# Reading a minibinder interface on Rv0080

The target is the uncharacterized protein Rv0080 from Mycobacterium tuberculosis: MSPGSRRASPQSAREVVELDRDEAMRLLASVDHGRVVFTRAALPAIRPVNHLVVDGRVIGRTRLTAKVSVAVRSSADAGVVVAYEADDLDPRRRTGWSVVVTGLATEVSDPEQVARYQRLLHPWVNMAMDTVVAIEPEIVTGIRIVADSRTP

The starting binder has 91 residues and three helices: SFYPFFYFMLSILEEHGAMKDMAFRNRLVRLIRRLDRQLAAMRAALARHGSEESPEYQRLYRAYQKTAVPFERAYARLQRMMRRLFPRRRQ

Here is the predicted structure of the unmutated complex.
């Protein structure tokens, strides 16, 4: 098996294109959910979250007792660095995109901002125990997986 | 398991030239690997005994707790290193 044939095979060939920040953020904004990745009490956790991209941040609405909300509130440094990932991958075509935002997650405390974000996200999610978490997109990385069209 | 998240954070620090203390890096990696083994062992013991109250599970849990303390300290340092990368100019 030669090195060139494995990389050039039409059946296995896919090209990975790095996304610039603006395109990555636009794609992230084009979907309504993702997953936050964090650690609490030495246990890594991945949690699905519905989100919006608004005011230059990733805004998620979580229950007050959710592990991500507890991690943010209990941080001695007024927030916690997390990763947030969203994607739109087509497993049949093996194409799509994936975006990861790495940045500080904090609880939004301004009542007017909280009310605004709750209206924008999930007006019927939880009446009594909601928090709003904002993730600052400090480092934004993204890829697009496309079919290599050079050898069909 | 959960190795990719920690390696992802380490790779960000290395890409930005912010991981200069290789002893700390290597220690963090060893702690992560130990936690992963300990959690796998606890899960297996739970499956064997059907209860967290078994002596084997309790012994494994105490070993995990001993590893978790230095891990939390190392992770707090990792968190601070990541924050120093962020190019924020606003107060």
């Amino acid at each position: 098996m030669s090195p060139g044939s494995r990389r050039a095979s039409p059946q296995s060939a896919r090209e990975v294109v790095e996304l610039d920040r603006d395109e990555a953020m636009r794609l992230l904004a084009s979907v309504d959910h993702g997953r936050v990745v964090f650690t609490r009490a030495a246990l890594p956790a991945i949690r699905p979250v519905n989100h919006l991209v608004v005011d230059g941040r990733v805004i998620g609405r979580t229950r007050l007792t959710a592990k991500v909300s507890v991690a943010v509130r209990s941080s001695a440094d007024a927030g916690v660095v997390v990763a947030y990932e969203a994607d739109d991958l087509d497993p049949r075509r093996r194409t799509g995109w994936s975006v990861v935002v790495t940045g500080l997650a904090t609880e939004v405390s301004d009542p007017e901002q909280v009310a605004r974000y709750q209206r924008l996200l999930h007006p019927w999610v939880n009446m009594a125990m909601d928090t709003v978490v904002a993730i600052e997109p400090e480092i934004v990385t993204g890829i697009r997986i496309v079919a290599d069209s050079r050898t069909p | 398991s959960f190795y990719p998240f920690f390696y992802f954070m380490l790779s960000i620090l290395e890409e930005h030239g912010a991981m200069k203390d290789m002893a700390f890096r290597n220690r963090l990696v060893r702690l992560i690997r130990r936690l992963d083994r300990q959690l796998a062992a606890m899960r297996a013991a739970l499956a064997r005994h059907g209860s967290e109250e078994s002596p084997e599970y309790q012994r494994l849990y105490r070993a995990y707790q001993k590893t978790a303390v230095p891990f939390e300290r190392a992770y707090a340092r990792l968190q601070r290193m990541m924050r120093r990368l962020f190019p924020r100019r606003r107060q």

The site on the target is mostly strand, including V37 to T39, V80 to A83, T102 to L104, E138 and I139. Beside these, a target loop at A41 and A42 leads into L43 and P44. All structures and binding effects here are computed, not measured, and may be mistaken. Substitutions always refer to the binder, and target residues are marked as such.

## The aromatic contacts

Problem: What happens when two rings on helix 3 change, in Y75W/F86Y?

Solution: The pair is predicted to impair binding. Originally, Y75 rests on target T39, and F86 on target V81, G103, E138 and I139. The mutant cannot be placed reliably, so contacts cannot tell us whether the larger ring or the added hydroxyl is responsible.

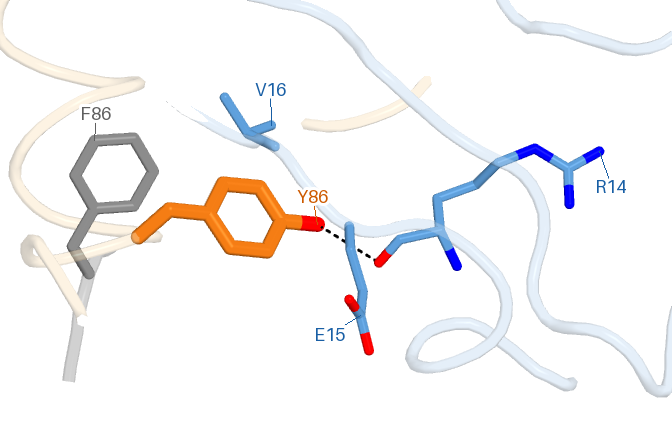
F86Y near target R14, E15 and V16, with the old binder overlaid on the new pose (old side chain gray, new orange, target residues blue). In every panel, a dashed line is a polar contact in that particular model; the text counts only contacts that most of the models share.

Problem: What about exchanging rings on helices 1 and 3 for branched side chains, in F5I/F86T?

Solution: This is computed to be unfavorable, so we keep the starting design. There, F5 lies against target V37, F38 and A83. Smaller side chains may cover the two phenylalanine sites poorly, but the mutant's position is too uncertain to check.

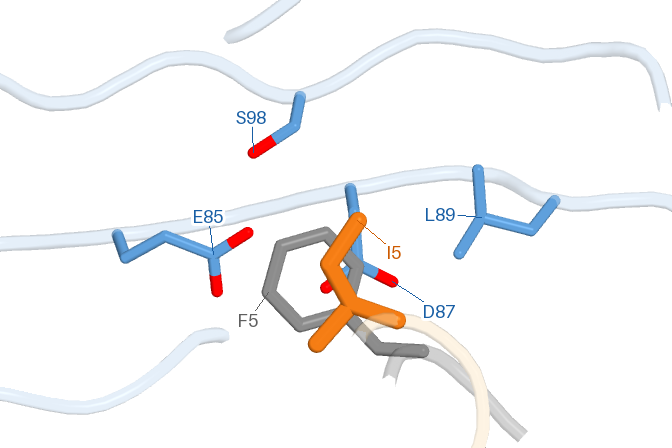
F5I near target E85, D87, L89 and S98, with the old binder overlaid on the new pose.

Problem: How does F8H/L39V, on helices 1 and 2, fare?

Solution: It is predicted to improve binding and becomes the best design so far. Where F8 leans on target V100, H8 hydrogen-bonds to target T102, plausibly a better match for that hydroxyl. V39 only grazes target L43, which leucine reaches well. Meanwhile, M9 gains target V81 and F86 loses target I139. Neither substitution can take the credit alone.

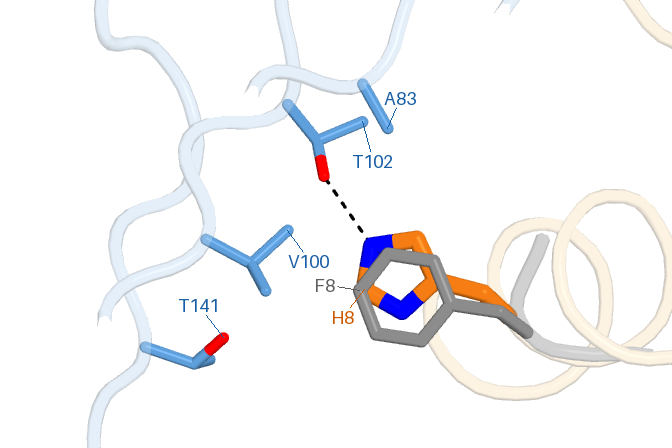
F8H with target A83, V100, T102 and T141.

Problem: Suppose phenylalanines in the opening loop and helix 3 become aliphatic, in F2M/F71L. What follows?

Solution: Predicted binding is about the same, and the pair is set aside. M2 gives up most of the contact with target P44, while L71 still meets target A42. Y3 picks up target A42 and L43, perhaps offsetting losses at M9 and Y64. Neither ring appears essential.

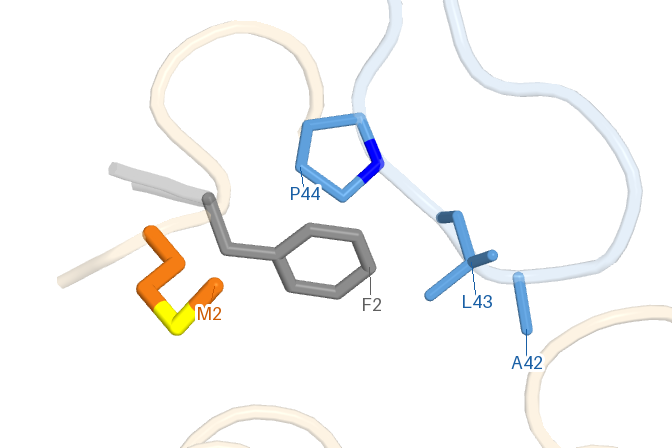
F2M with target A42, L43 and P44.

## Helix 3 and the edges of the site

Problem: What comes of replacing arginines on helices 2 and 3, in R33Q/R89L?

Solution: The mutant is expected to enhance affinity, and we carry both substitutions forward. Position 33 has no lasting target contact either way. R89 forms a salt bridge with target E138, whereas L89 settles against target I139 and R90 takes up the bridge. The likely benefit is added hydrophobic contact with a charge pair preserved, though R33Q may contribute.

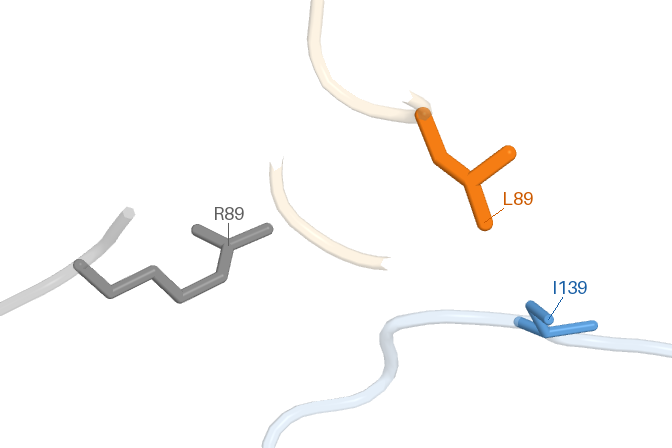
R89L beside target I139, with the old binder overlaid on the new pose.

Problem: What does Q79H/R83T do, on successive turns of helix 3?

Solution: It is predicted to diminish binding. H79 keeps glutamine's packing and backbone hydrogen bond at target V81 and adds target V80. T83, however, hardly reaches target L104, against which arginine lies. Losing that long side chain may be the cost, although histidine could also fit less well.

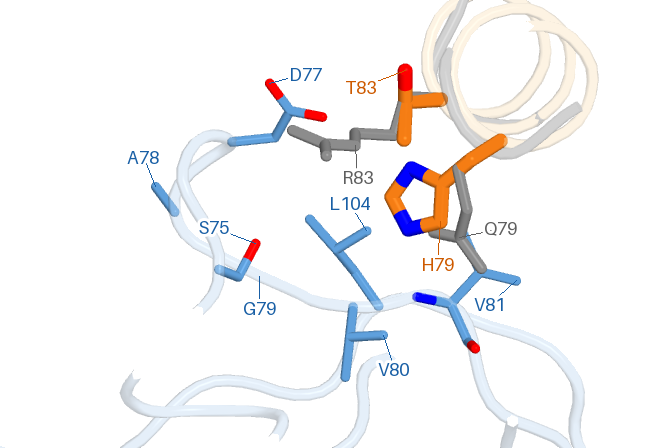
Q79H/R83T with target residues including A78, G79, V80, V81 and L104.

Problem: And F2I/Y75N, in the opening loop and helix 3?

Solution: Expected affinity hardly moves, and the pair is not kept. I2 meets target P44 as phenylalanine does, while the short N75 loses most of tyrosine's packing and its hydrogen bond at target T39. A visible contact, it seems, can be dispensable.

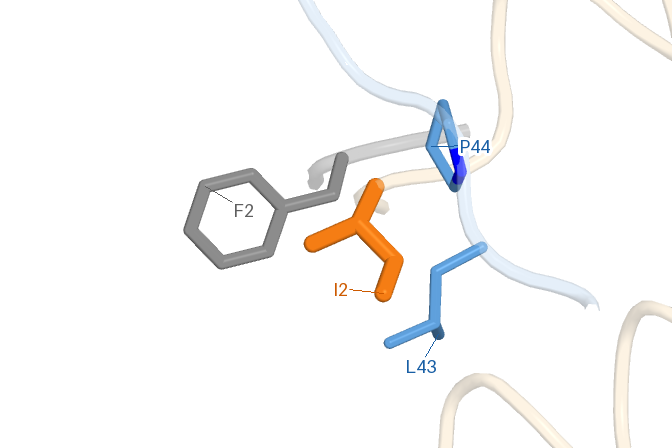
F2I with target L43 and P44.

## Around the target's V37 to P44 stretch

Problem: How do lysines on helices 1 and 3 behave, in F5K/R90K?

Solution: They are expected to reduce affinity. K90 preserves the salt bridge to target E138. K5 still touches target V37 and F38 but, unlike phenylalanine, misses target V82 and A83. Position 5 is the likelier cause, since a charged chain replaces a ring spanning two nonpolar stretches of strand.

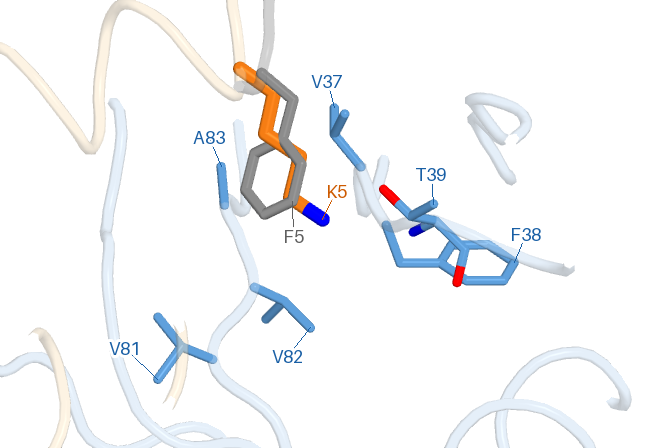
F5K with target residues including V37, F38, V82 and A83.

Problem: What would you expect from A68M/M82L, both on helix 3?

Solution: The computed effect is neutral, so neither stays. Alanine only brushes target A42, whereas M68 reaches both target A41 and A42. L82 takes methionine's place against target V81. However, E72 loses target A42 and Y64 loses target L43, so contacts may simply be redistributed.

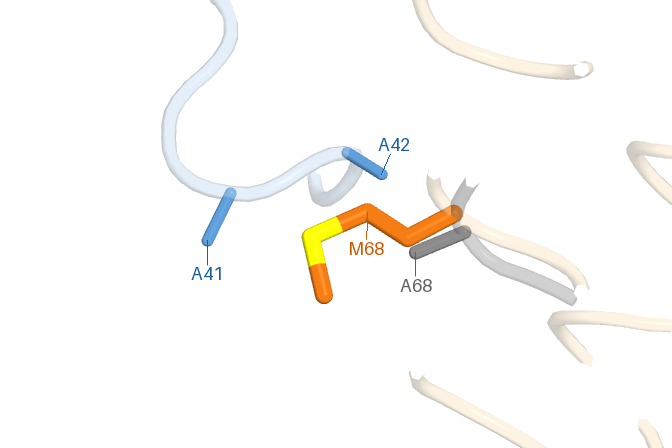
A68M with target A41 and A42.

Problem: What if helix 1 gains a leucine and helix 3 an acid, in H8L/Y75E?

Solution: This is computed to be slightly unfavorable. Leucine cannot make histidine's hydrogen bond to target T102 and only skims the surface. E75 retains both packing and a hydrogen bond at target T39, but nearby E72 lets go of target A42. Either loss could explain the small decline.

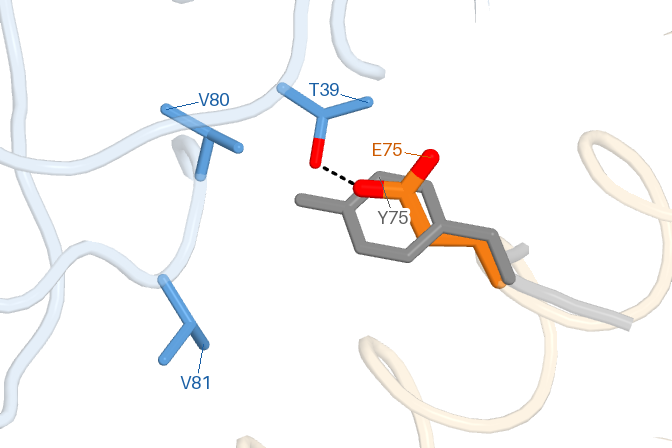
Y75E with target T39, V80 and V81.

Problem: Where does M22Q/Y64W, on helices 2 and 3, leave us?

Solution: It is predicted to impair binding. Neither residue at 22 holds a target contact. W64 stays against target L43 but lacks tyrosine's hydrogen bond to the backbone of target A41. This mutant cannot distinguish among the missing bond, tryptophan's bulk and an effect of Q22 on the binder's fold.

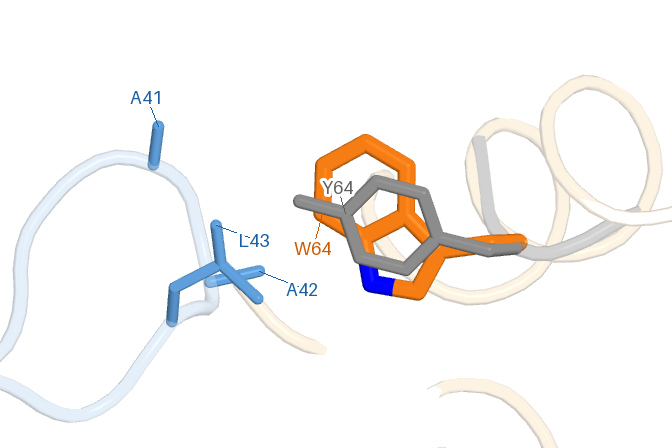
Y64W with target A41, A42 and L43.

## The C-terminal half of helix 3

Problem: What follows from a charge reversal beside a new ring, in R84E/L85F?

Solution: Predicted binding is essentially unchanged, and the pair is dropped. Neither position engages the target steadily before or after, which probably explains why such different chemistry is tolerated.

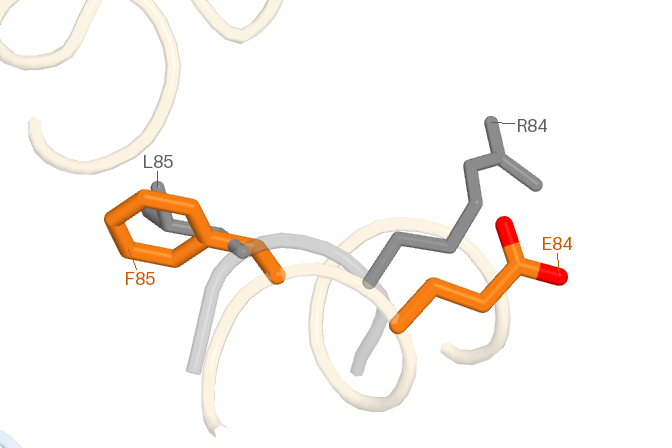
R84E/L85F, with no target residue near enough to draw.

Problem: What about branched side chains in the opening loop and helix 3, in Y3V/Q79I?

Solution: They are expected to reduce affinity sharply. In the best design so far, Y3 covers target L43 and P44, and Q79 hydrogen-bonds to the backbone of target V81. Valine has less reach, and isoleucine's side chain cannot form that bond. Both losses may matter, but the mutant yields no trustworthy complex to inspect.

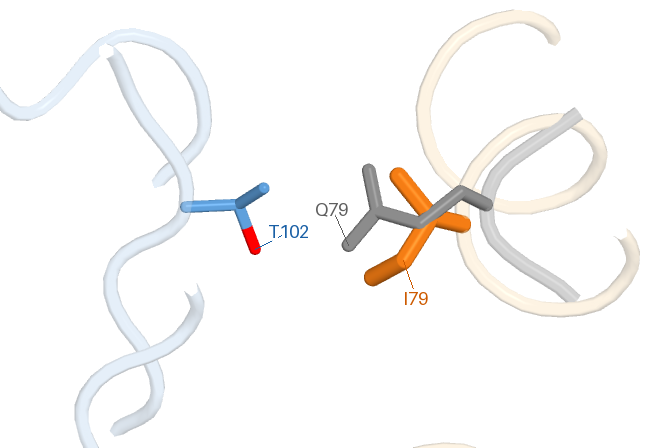
Q79I near target T102, with the old binder overlaid on the new pose.

Problem: How does helix 3 take another pair of rings, Y75W/F86H?

Solution: The pair is predicted to diminish binding. W75 keeps tyrosine's interactions with target T39. H86 gains a hydrogen bond to target E138 but loses phenylalanine's contact with target V81, and F5, E72 and R83 also shed contacts. A new polar bond may not repay lost nonpolar packing, though tryptophan could share the blame.

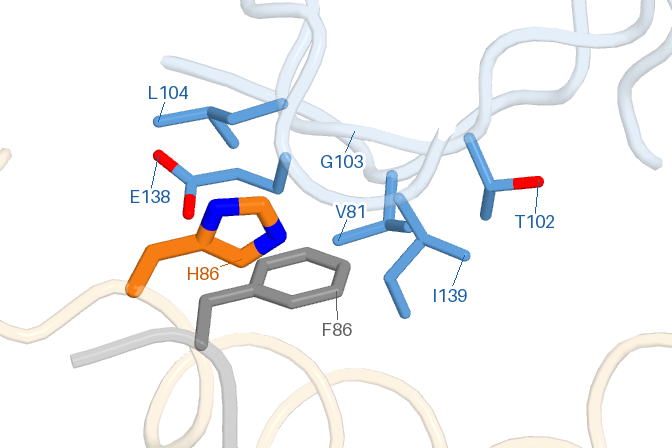
F86H with target residues including V81, G103 and E138.

## Helix 1 and its neighbors across the binding face

Problem: What do two leucines on helix 1 do, in F6L/M9L?

Solution: They are predicted to boost binding greatly, and this mutant becomes the best design so far. F6 rests on target T39 and M9 on target V81, yet the leucines only graze those partners. Elsewhere, L35 gains target A42 and F71 gains target T39, while E72 loses its packing against target A42. The local contacts do not explain so large a gain; perhaps the leucines let the other helices seat better.

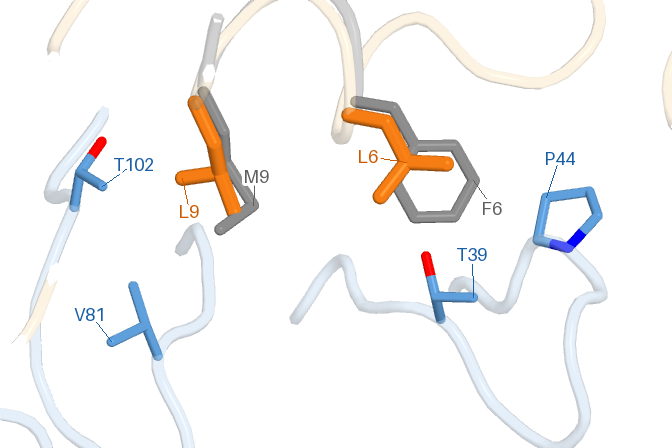
F6L/M9L with target T39, P44, V81 and T102.

Problem: Now add phenylalanines to helix 1 and a loop, in P4F/E52F. What changes?

Solution: Expected affinity stays level, so we leave both behind. Unlike proline, F4 reaches target V37 and I46, while position 52 makes no stable target contact in either form. Extra hydrophobic contact brings no evident benefit here.

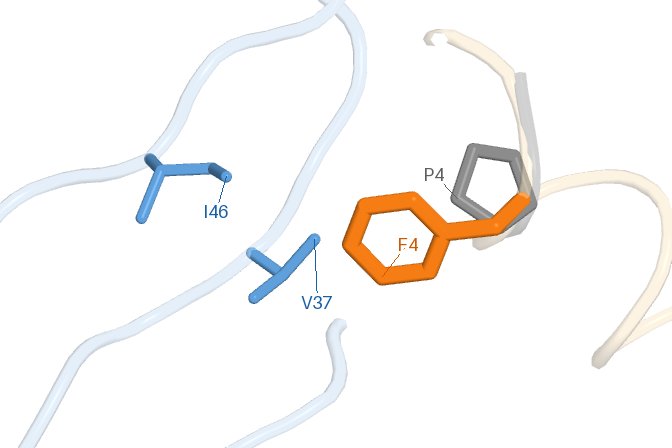
P4F with target V37 and I46.

Problem: What if one side chain shrinks and another grows, in L6V/V39I on helices 1 and 2?

Solution: The exchange is computed to be neutral and is not adopted. V6, like leucine, lightly touches target T39. I39 sits more fully against target L43 than valine does, but Y3 loses that same partner. Both positions seem to tolerate modest aliphatic changes.

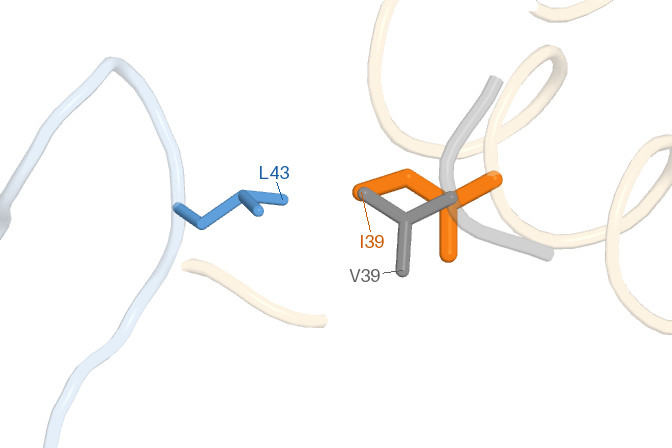
V39I beside target L43.

Problem: How does H8M/Y64F, which makes helices 1 and 3 less polar, turn out?

Solution: Predicted binding holds steady, and the best design so far stands. M8 trades the hydrogen bond to target T102 for packing against it. F64 loses the bond to the backbone of target A41 but lies against target A42 and L43. Packing can apparently replace these bonds, suggesting that the earlier declines with H8L and Y64W involve fit or their partner substitutions.

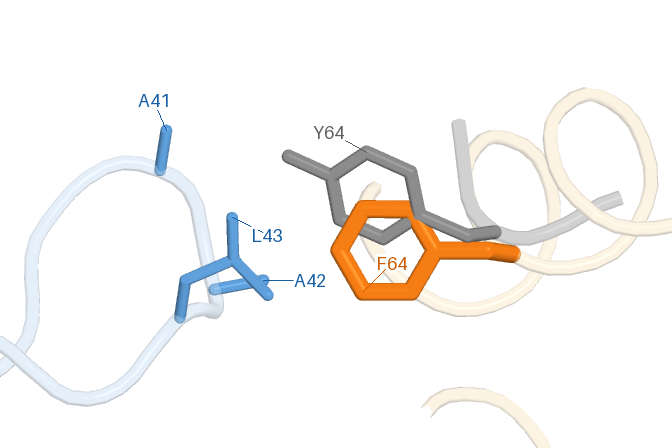
Y64F with target A41, A42 and L43.

Problem: What is the effect of L35H/F86I, on helices 2 and 3?

Solution: It is predicted to impair binding severely. H35 nearly loses leucine's contact with target A42. I86 keeps target E138 but leaves target V81 and G103 for target L104. F71 also loses target T39, and E72 its bond to the backbone of target A42. Disturbing two separate patches may explain the size of the drop.

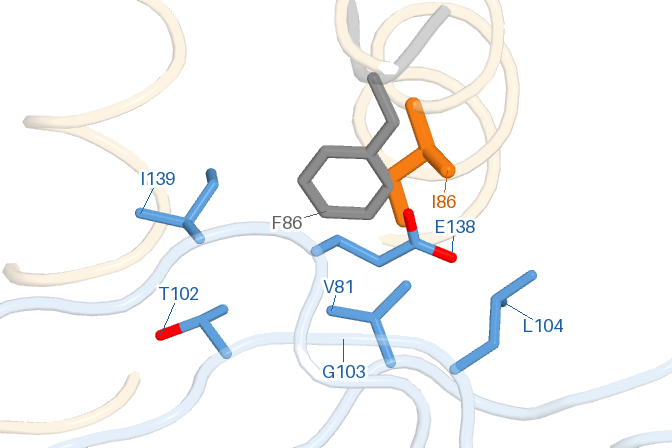
F86I with target residues including V81, G103, L104 and E138.

## The whole interface

The best design overall carries F6L/F8H/M9L/R33Q/L39V/R89L. It is predicted to bind far better than the starting design, and its interface is modelled with confidence.

Its sequence is: SFYPFLYHLLSILEEHGAMKDMAFRNRLVRLIQRLDRQVAAMRAALARHGSEESPEYQRLYRAYQKTAVPFERAYARLQRMMRRLFPRLRQ

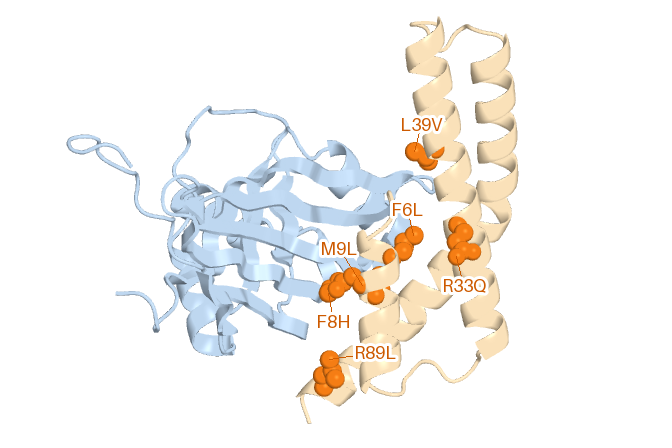
The final complex, with the target pale blue, the binder pale orange and side chains that differ from the start as orange spheres.

So what does this target want? The predictions favor phenylalanine at binder position 5, across target V37, F38, V82 and A83, and at 86, against target V81, G103 and E138. They also favor keeping Q79 bonded to the backbone of target V81, a long R83 beside target L104, and Y3 and L35 around target A42 to P44. Every mutant that changes one of these ranks lower, although each carries two substitutions, so individual roles remain inferences.

Around that core, the predictions favor leucines together at 6 and 9, histidine or methionine at 8 to engage target T102, and tyrosine or phenylalanine at 64 against target L43. At the end of helix 3, they favor leucine at 89 against target I139, with a positive residue at 90 for target E138. They weigh against a charge at 5, smaller or more polar side chains at 86, and tryptophan at 64 or 75. Added bulk at 4 or 68 makes new contacts without a predicted gain.